Target, the putative cap-binding subunit of translation initiation factor 4F from Ixodes: MADSDGDGFEDATQVQINHTDHDGFADLQVDFAEEISVPLQTKWTFWVDKTESRGISAAQYEANLKKIYTVNTVQGFWAVFNNIPDVAELKLRYTYHLMRGDRRPLWEDAGNRRGGTWRVKCSKRDSPLVWKELLLAAIGEQFTEDVAQGDEVCGVSVCVRDKDDILQIWNVDSRLSEGSTVLSKAHRLLPNVSFLAEFYKREYGLLCDFRASTL

Starting design, a 63-residue minibinder: MKTIREIAKKYIEEYGKDRNFVEAFNILFDNFLDEQPSGKVITKEDFLELLEAGREEYDKLKQ

This is the structural model for those sequences.
């Protein structure tokens, strides 16, 4: 067995633009202009971790957290997404995150302590599609009207579990999660997916809120 | 195949002794999700039953 399996998180893909000086020089410049990168509203960073067991310390969790790459264009997003293992290929207890800016997927970080996550459970057959659609909605800023004023979607995660998988959508202020329509938006984006459970979890809050998510 | 009460008893007894109820219940709920058969829809009624069972087992543990 080669030791190269652990490098699936590394991104080496770059778009190359070549200028060819022929009588069609102006035409070639037009082609390259049409390939100009489309900027995202903010940078987004891909992360991966392995949640080995329940109850590990924050230091142990942080040691298992690895940054993959930060993207700021649509083209950059696809370059990473298409060159990391698909969710279906991840081992048990691995998690991908896409976090806004340089935000880390760590609950102890100051920017995350007031937040929480909308969570959905879905089949392993469906979780790659759900992951992809939620990522596209996040980088495309499609949740803006679904969160309260002053709140913001700041991340998306996919957690590989034994039987079914868990998808998470992170917000910055858990107090503003009540009455949001984020999970309703997820249903509209994914009309053919069965969401086996839907809830909101506060990092330091009391409970899951089934009432706010789906009913 | 475990019932909601059996799951609550197992995880509250294992994780509740050194934790407040909210912390213990969050662990219970996470494990409850993993205990369910693949494809089973988890309803609000299931969640409320788990919460009630978890509270009952926690109160027993803390006597």
């Amino acid at each position: 067995m080669a030791d190269s399996d652990g490098d699936g998180f590394e991104d080496a893909t770059q778009v190359q633009i070549n200028h060819t000086d022929h009588d069609g020089f102006a035409d070639l410049q037009v082609d390259f202009a049409e390939e100009i990168s489309v900027p995202l509203q903010t940078k987004w960073t891909f992360w991966v971790d392995k949640t080995e067991s329940r109850g590990i310390s924050a230091a142990q969790y942080e040691a298992n957290l690895k940054k993959i790459y930060t993207v700021n264009t649509v083209q950059g997003f696809w370059a990473v997404f298409n060159n990391i293992p698909d969710v279906a290929e991840l081992k048990l207890r691995y998690t991908y995150h896409l976090m806004r800016g340089d935000r880390r997927p760590l609950w102890e970080d100051a920017g995350n302590r007031r937040g929480g996550t909308w969570r959905v459970k879905c089949s392993k057959r469906d979780s790659p599609l759900v992951w992809k659609e939620l990522l596209l909605a996040a980088i495309g800023e499609q949740f803006t009207e679904d969160v309260a004023q002053g709140d913001e979607v700041c991340g998306v995660s996919v957690c590989v579990r034994d039987k079914d998988d868990i998808l998470q959508i992170w917000n910055v202020d858990s107090r503003l999660s009540e009455g949001s329509t984020v999970l309703s938006k997820a249903h509209r984006l994914l009309p053919n997916v069965s969401f086996l459970a839907e809830f909101y979890k506060r990092e330091y809050g009391l409970l899951c809120d089934f009432r706010a998510s789906t009913l | 195949m475990k019932t909601i009460r059996e799951i609550a008893k197992k995880y509250i007894e294992e994780y509740g002794k050194d934790r407040n109820f909210v912390e213990a219940f969050n662990i219970l709920f996470d494990n409850f999700l993993d205990e369910q058969p693949s494809g089973k829809v988890i309803t609000k009624e299931d969640f409320l039953e788990l919460l009630e069972a978890g509270r009952e087992e926690y109160d027993k543990l803390k006597q």

The site had a hydrophobic patch, formed by the target's A197, F199, C208 and F210, and a basic one, formed by its R54, R93 and R161. The binder's second helix spanned both, offering F29 and L33 to the first and D30 and D34 to the second. The following loop hydrogen-bonded to the target's D164 and L196, and the third helix rested on its F210.

All structures and outcomes here came from computer prediction, and none was checked by experiment. Each variant was built on, and compared with, the best design so far, the incumbent. Substitutions are always in the binder; R54, its neighbours S53 and G55, and all residues numbered above 63 belong to the target.

## Variant 1: position 22

V22→E was predicted to bind more tightly than the starting design and became the incumbent. This position in helix 2 packed against the target's L206 both before and after, so the contacts did not explain the gain. Glutamate may simply suit an exposed helix position, where its carbon stem can touch a leucine while its charge stays in water.

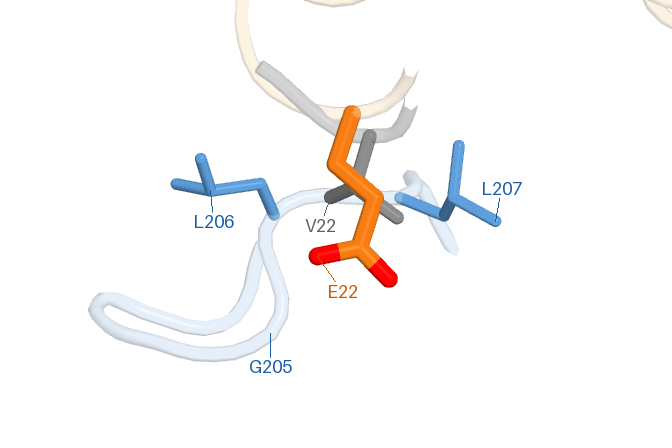
V22→E beside the target's G205, L206 and L207, with the old side chain in gray, the new one in orange and target residues in blue. Only one of the repeated predictions is pictured each time, with dashes for its possible hydrogen bonds; the text follows the consensus of the predictions, so the two can differ.

## Variant 2: position 47

F47→V, in helix 3, was disfavored by the calculation. Valine still touched the target's F210, but a short, branched side chain probably covers less of that ring. Elsewhere, the binder's E35 gained a backbone hydrogen bond to K163, while D30 lost a salt bridge with R93. F47 stayed.

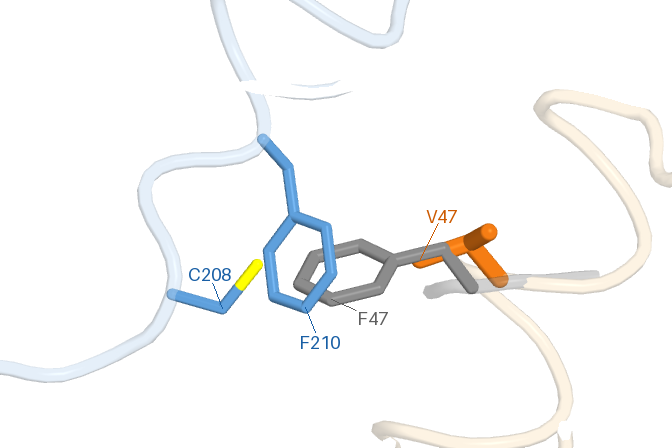
F47→V with the target's C208 and F210.

## Variant 3: position 15

Y15→R left predicted binding about where it was, and was not kept. The tyrosine, in helix 1, had hydrogen-bonded to the target's R54, whereas arginine only grazed it. The binder's D30 picked up a salt bridge with R54, which may have made up the difference.

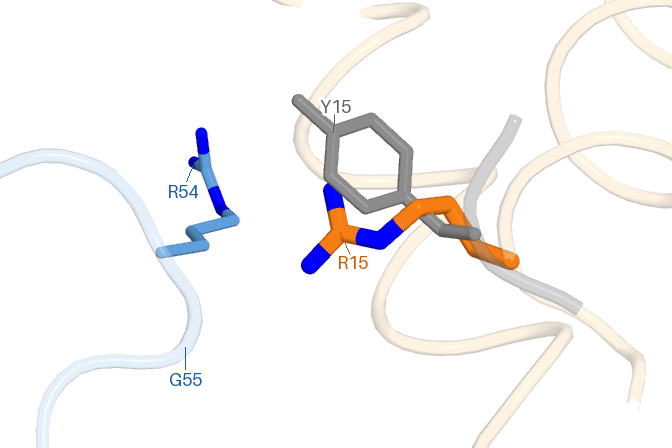
Y15→R with the target's R54 and G55.

## Variant 4: position 34

With D34→Y, the design was predicted to bind far more weakly and was dropped. The aspartate, in helix 2, had formed salt bridges with the target's R93 and R161, and the variant could not be placed reliably on the target. A large, neutral ring is presumably a poor replacement for a compact carboxylate shared by two arginines.

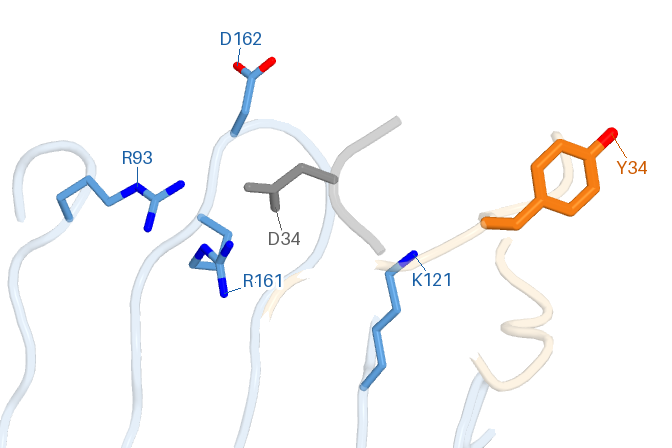
D34→Y laid onto the incumbent's pose, with the target's R93, K121, R161 and D162.

## Variant 5: position 47

The calculation favored F47→M, which joined E22 in the incumbent. Phenylalanine had packed against the target's F210, and methionine reached both F210 and F199. Other binder residues made new contacts too: F25 with F210, T43 with L215, and E35 with K163 through a backbone hydrogen bond. Taken with the valine result, this suggested that the spot rewards a hydrophobic side chain with both length and flexibility.

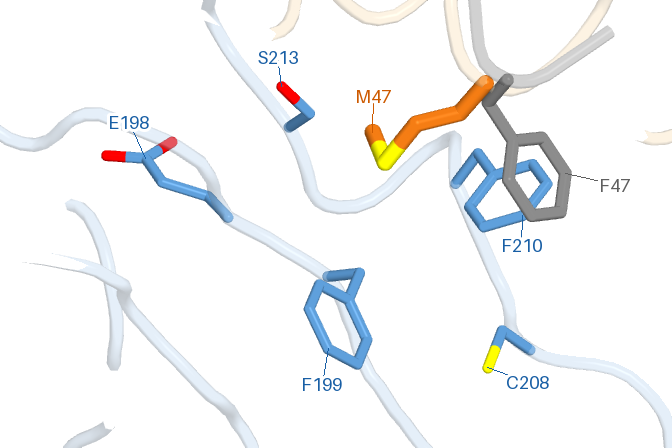
F47→M with the target's E198, F199, C208, F210 and S213.

## Variant 6: position 30

D30→R was strongly disfavored by the calculation and was discarded. The aspartate, one helical turn from D34, had been salt-bridged to the target's R161; with arginine there, no trustworthy pose emerged. Reversing the charge probably both removed an attraction and brought repulsion into the basic patch.

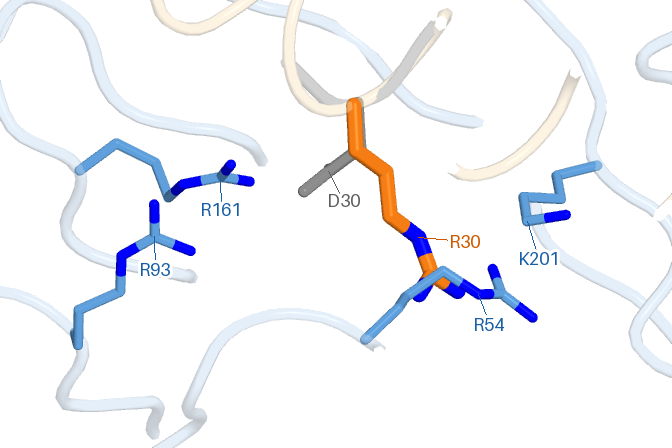
D30→R laid onto the incumbent's pose, with the target's R54, R93, R161 and K201.

## Variant 7: position 38

S38→F was predicted to bind more weakly, so serine stayed. This loop residue traded a hydrogen bond to the target's D164 for packing against K163. The binder's E35 lost its backbone hydrogen bond to that same lysine, although E22 gained contact with L207. The bulky ring may have disturbed how the loop sat against this charged edge of the site.

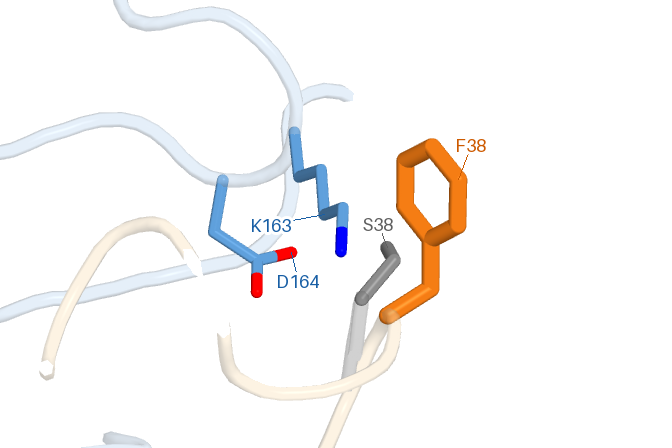
S38→F with the target's K163 and D164.

## Variant 8: position 39

G39→D made no real difference to predicted binding and was not adopted. The loop glycine had made a backbone hydrogen bond to the target's D164. Aspartate instead put a like charge close to it, and the binder's S38 lost its own bond to D164, while E22 gained contact with L207. Those changes look costly, so perhaps this polar edge contributes little.

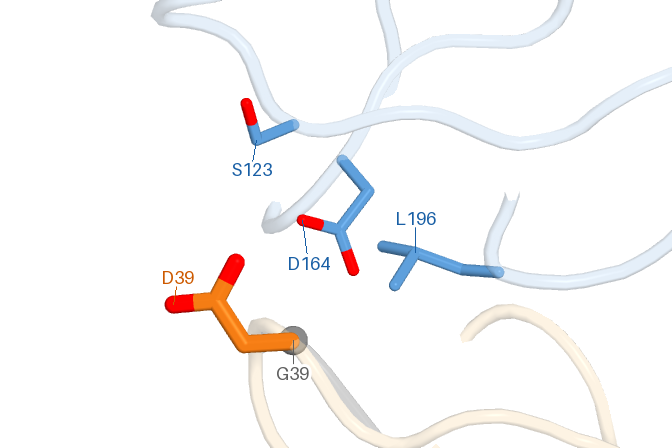
G39→D with the target's S123, D164 and L196.

## Variant 9: position 43

The calculation was essentially indifferent to T43→S, and threonine was retained. It had packed against the target's L215 from the loop just before helix 3, and serine, a methyl group smaller, only brushed that leucine. The contact seemed to be a minor one.

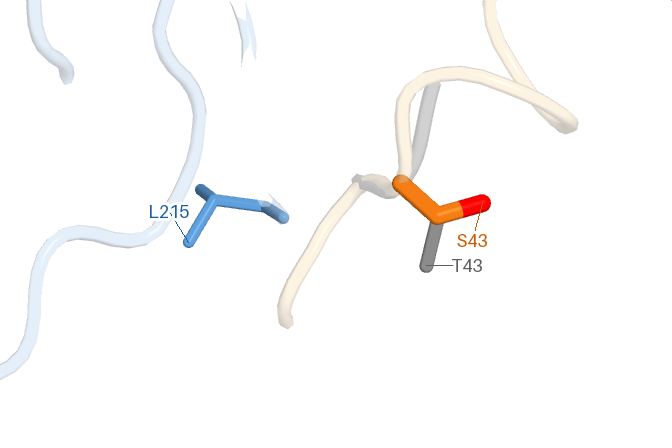
T43→S with the target's L215.

## Variant 10: position 25

Predicted binding weakened with F25→E, which was set aside. The ring had packed from helix 2 against the target's L207 and F210, whereas glutamate found no stable partner. The binder also lost the F29 contact with C208, the T43 contact with L215 and the E35 bond to K163. F25 probably helps seat its neighbours on the hydrophobic patch, a job for which a charged side chain is ill suited.

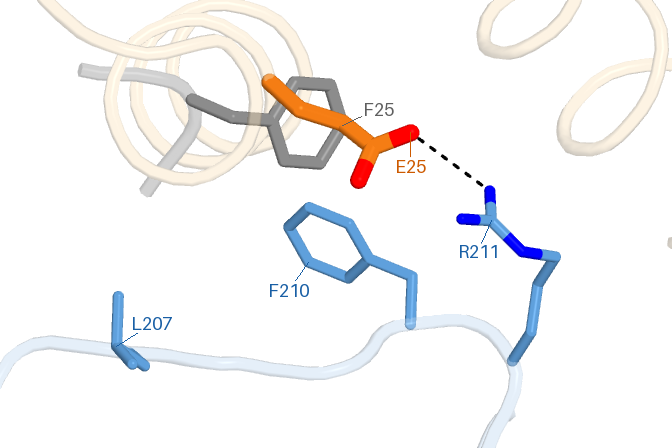
F25→E with the target's L207, F210 and R211.

## Variant 11: positions 34 and 39

Together, D34→E and G39→F were predicted to bind much more weakly, and neither was kept. Glutamate preserved the salt bridges with the target's R93 and R161 and also packed against R161. Phenylalanine lost glycine's backbone hydrogen bond to D164 and made no lasting contact.

The binder's Q36 gained a backbone hydrogen bond to K121, and V41 met L196. However, D30 lost its salt bridge with R161, and T43 and K44 both let go of L215. The longer acid may have displaced D30, or the ring may have distorted the loop; the pairing left this open.

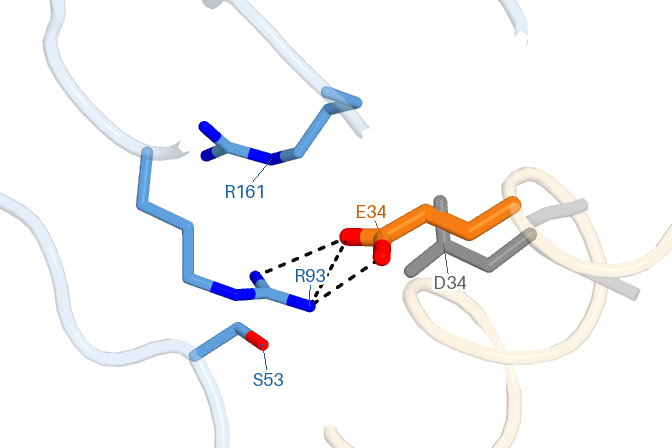
D34→E with the target's S53, R93 and R161.

## Variant 12: position 33

L33→N was heavily disfavored by the calculation and went no further. Leucine, in helix 2, had packed against the target's F199 and made a backbone hydrogen bond to K121. Asparagine bonded to and packed against K121 but left F199. The binder shifted, with F25 losing F210 and F29 losing both C208 and F210. The leucine's nonpolar contact apparently helped hold the whole helix in place.

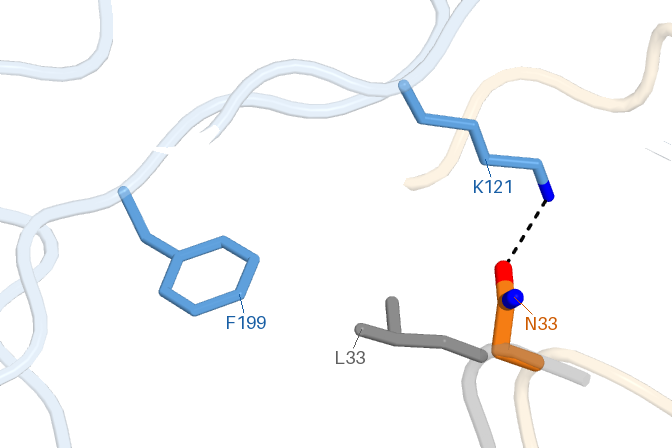
L33→N with the target's K121 and F199.

## Variant 13: positions 39 and 51

The pair G39→Q and L51→W was predicted to bind more weakly and was not carried forward. Glutamine kept the backbone hydrogen bond to the target's D164 and added packing against S123. In helix 3, leucine had rested on the target's L207, while tryptophan merely skimmed F210. The binder's M47 gained A197, but T43 lost L215 and K44 lost its packing on F210 and S213. That pattern could reflect tryptophan nudging helix 3, though neither substitution was tested alone.

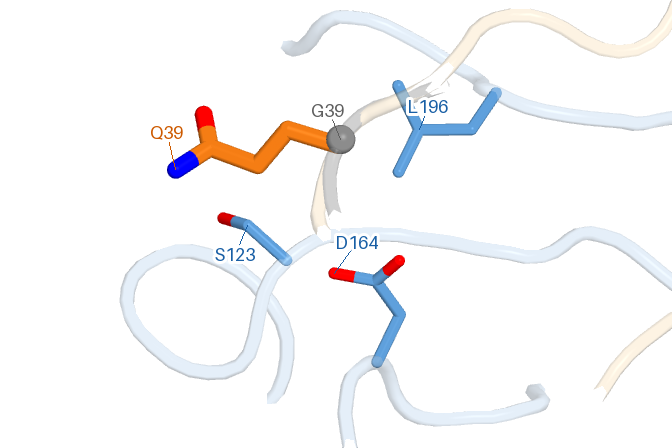
G39→Q with the target's S123, D164 and L196.

## Variant 14: position 38

S38→A was neither favored nor disfavored by the calculation, so the incumbent stood. Alanine gave up the hydrogen bond to the target's D164 and made only faint contact with it and K163. The bond therefore seemed dispensable, which pointed to bulk as the likelier problem with phenylalanine here.

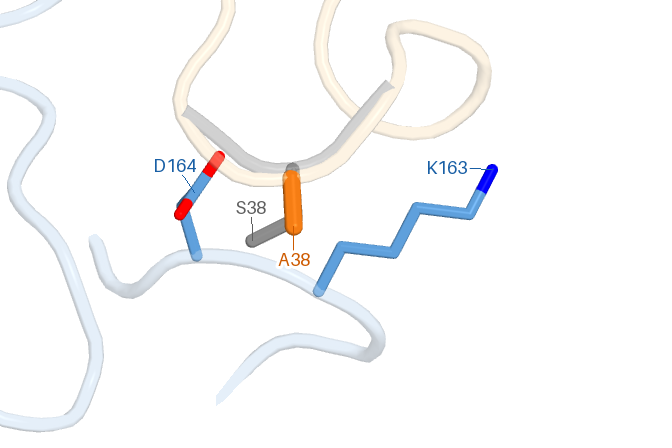
S38→A with the target's K163 and D164.

## Variant 15: position 22

After E22→N, predicted binding was about the same, and glutamate remained. It had packed against the target's G205 and L206, whereas asparagine hydrogen-bonded to the G205 backbone and packed against L207. The advantage over valine thus seemed not to require a negative charge.

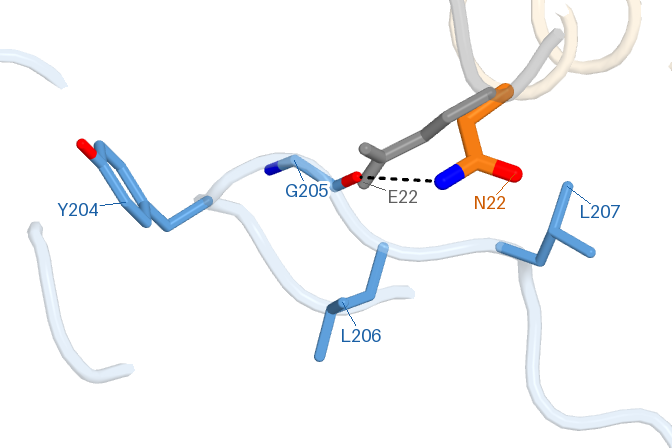
E22→N with the target's Y204, G205, L206 and L207.

## Variant 16: positions 26 and 30

Combining N26→Q with D30→Y gave a design predicted to bind far more weakly, and both were dropped. In the incumbent, these helix 2 residues had supplied a hydrogen bond to the target's K201 and a salt bridge with its R161, respectively. The variant's placement was too uncertain to read contacts from. Losing the acid at 30 would fit the D30→R result, but a share for glutamine could not be excluded.

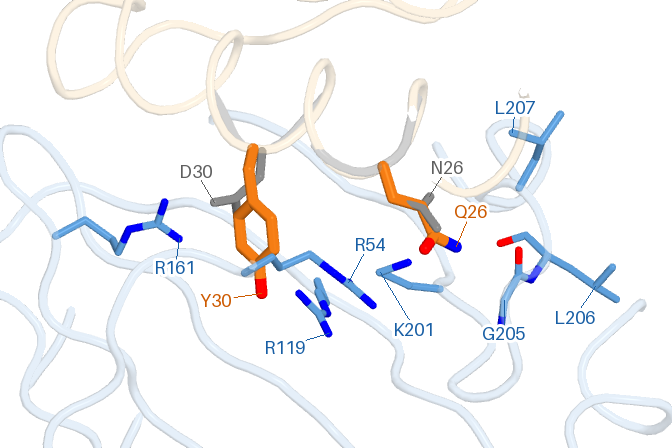
N26→Q and D30→Y laid onto the incumbent's pose, with target residues including R161 and K201.

## Variant 17: positions 42 and 44

I42→W with K44→I was strongly disfavored by the calculation and was not retained. I42, in the loop, had packed against the target's A197 and paired backbone to backbone with L196. K44, in helix 3, had paired similarly with L215 and packed against F210 and S213. The variant had no dependable pose. Larger or branched side chains can spoil the close approach that backbone pairing needs, but either substitution could have been responsible.

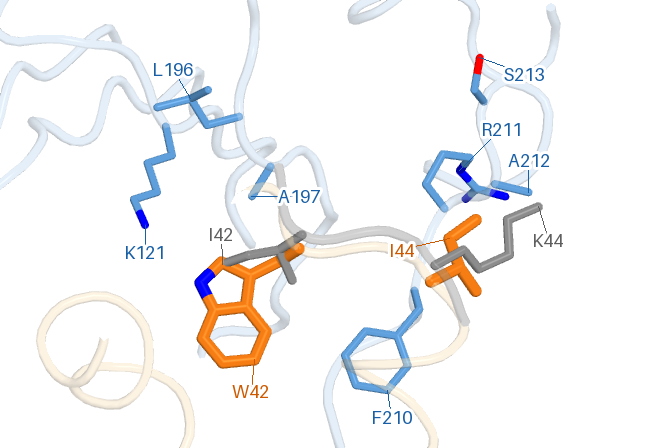
I42→W and K44→I with target residues including L196, A197, F210 and S213.

## Variant 18: positions 10 and 26

K10→E with N26→W was predicted to bind more tightly, and both entered the incumbent. Position 10, in helix 1, had no consistent target contact either way. At 26, asparagine's hydrogen bond to the target's K201 gave way to tryptophan packing against R119, F199, K201 and C208, and the binder's E23 gained contact with L206. An indole can cover hydrophobic surface while lying along arginine and lysine side chains, making it the more plausible contributor. Still, it was not isolated, and E10 might have helped through charge, given the basic site.

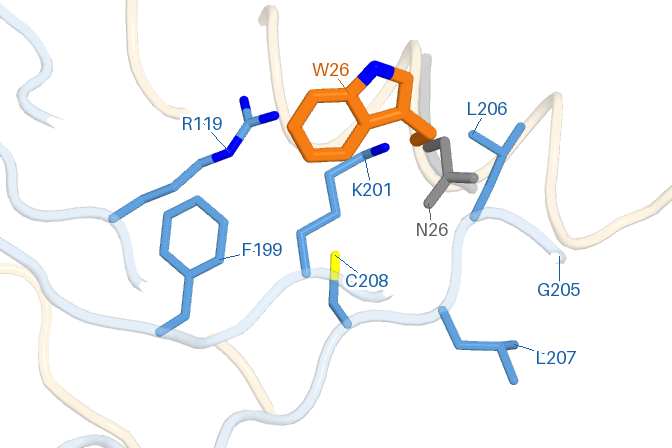
N26→W with target residues including R119, F199, K201 and C208.

## The resulting design

The best design overall carried K10→E, V22→E, N26→W and F47→M. It had a confidently modelled interface and was predicted to bind far more tightly than the start.

Final sequence: MKTIREIAKEYIEEYGKDRNFEEAFWILFDNFLDEQPSGKVITKEDMLELLEAGREEYDKLKQ

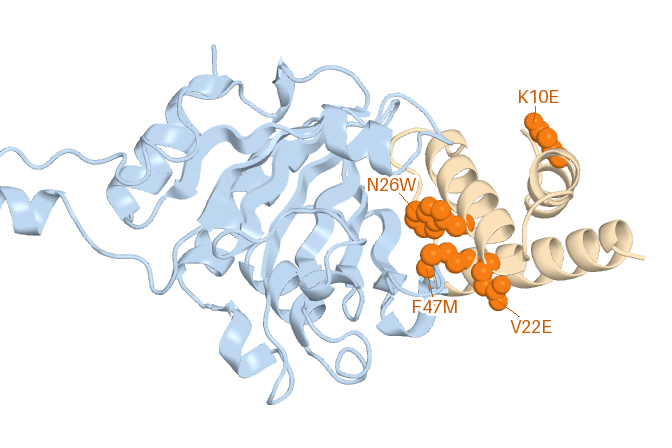
The final complex, with the target in pale blue, the binder in pale orange and the side chains that differ from the start as orange spheres.

For this target, the predictions favor nonpolar coverage of F199, C208 and F210 alongside acids facing R93 and R161. On the binder, that means aromatic rings at 25 and 29, leucine at 33, a long, flexible methionine at 47 and probably tryptophan at 26. Aspartates at 30 and 34 look worth keeping, since every variant that changed either fared far worse, although glutamate at 34 was never tried alone. I42 and K44, which pair with the target's backbone, are also safest left as they are.

The margins appear more forgiving: a polar residue suits 22, serine or alanine suits 38, and positions 15, 39 and 43 each tolerated a change. The predictions argue against polar side chains at 25 or 33, a short one at 47, a bulky ring at 34 or 38, and a positive charge at 30.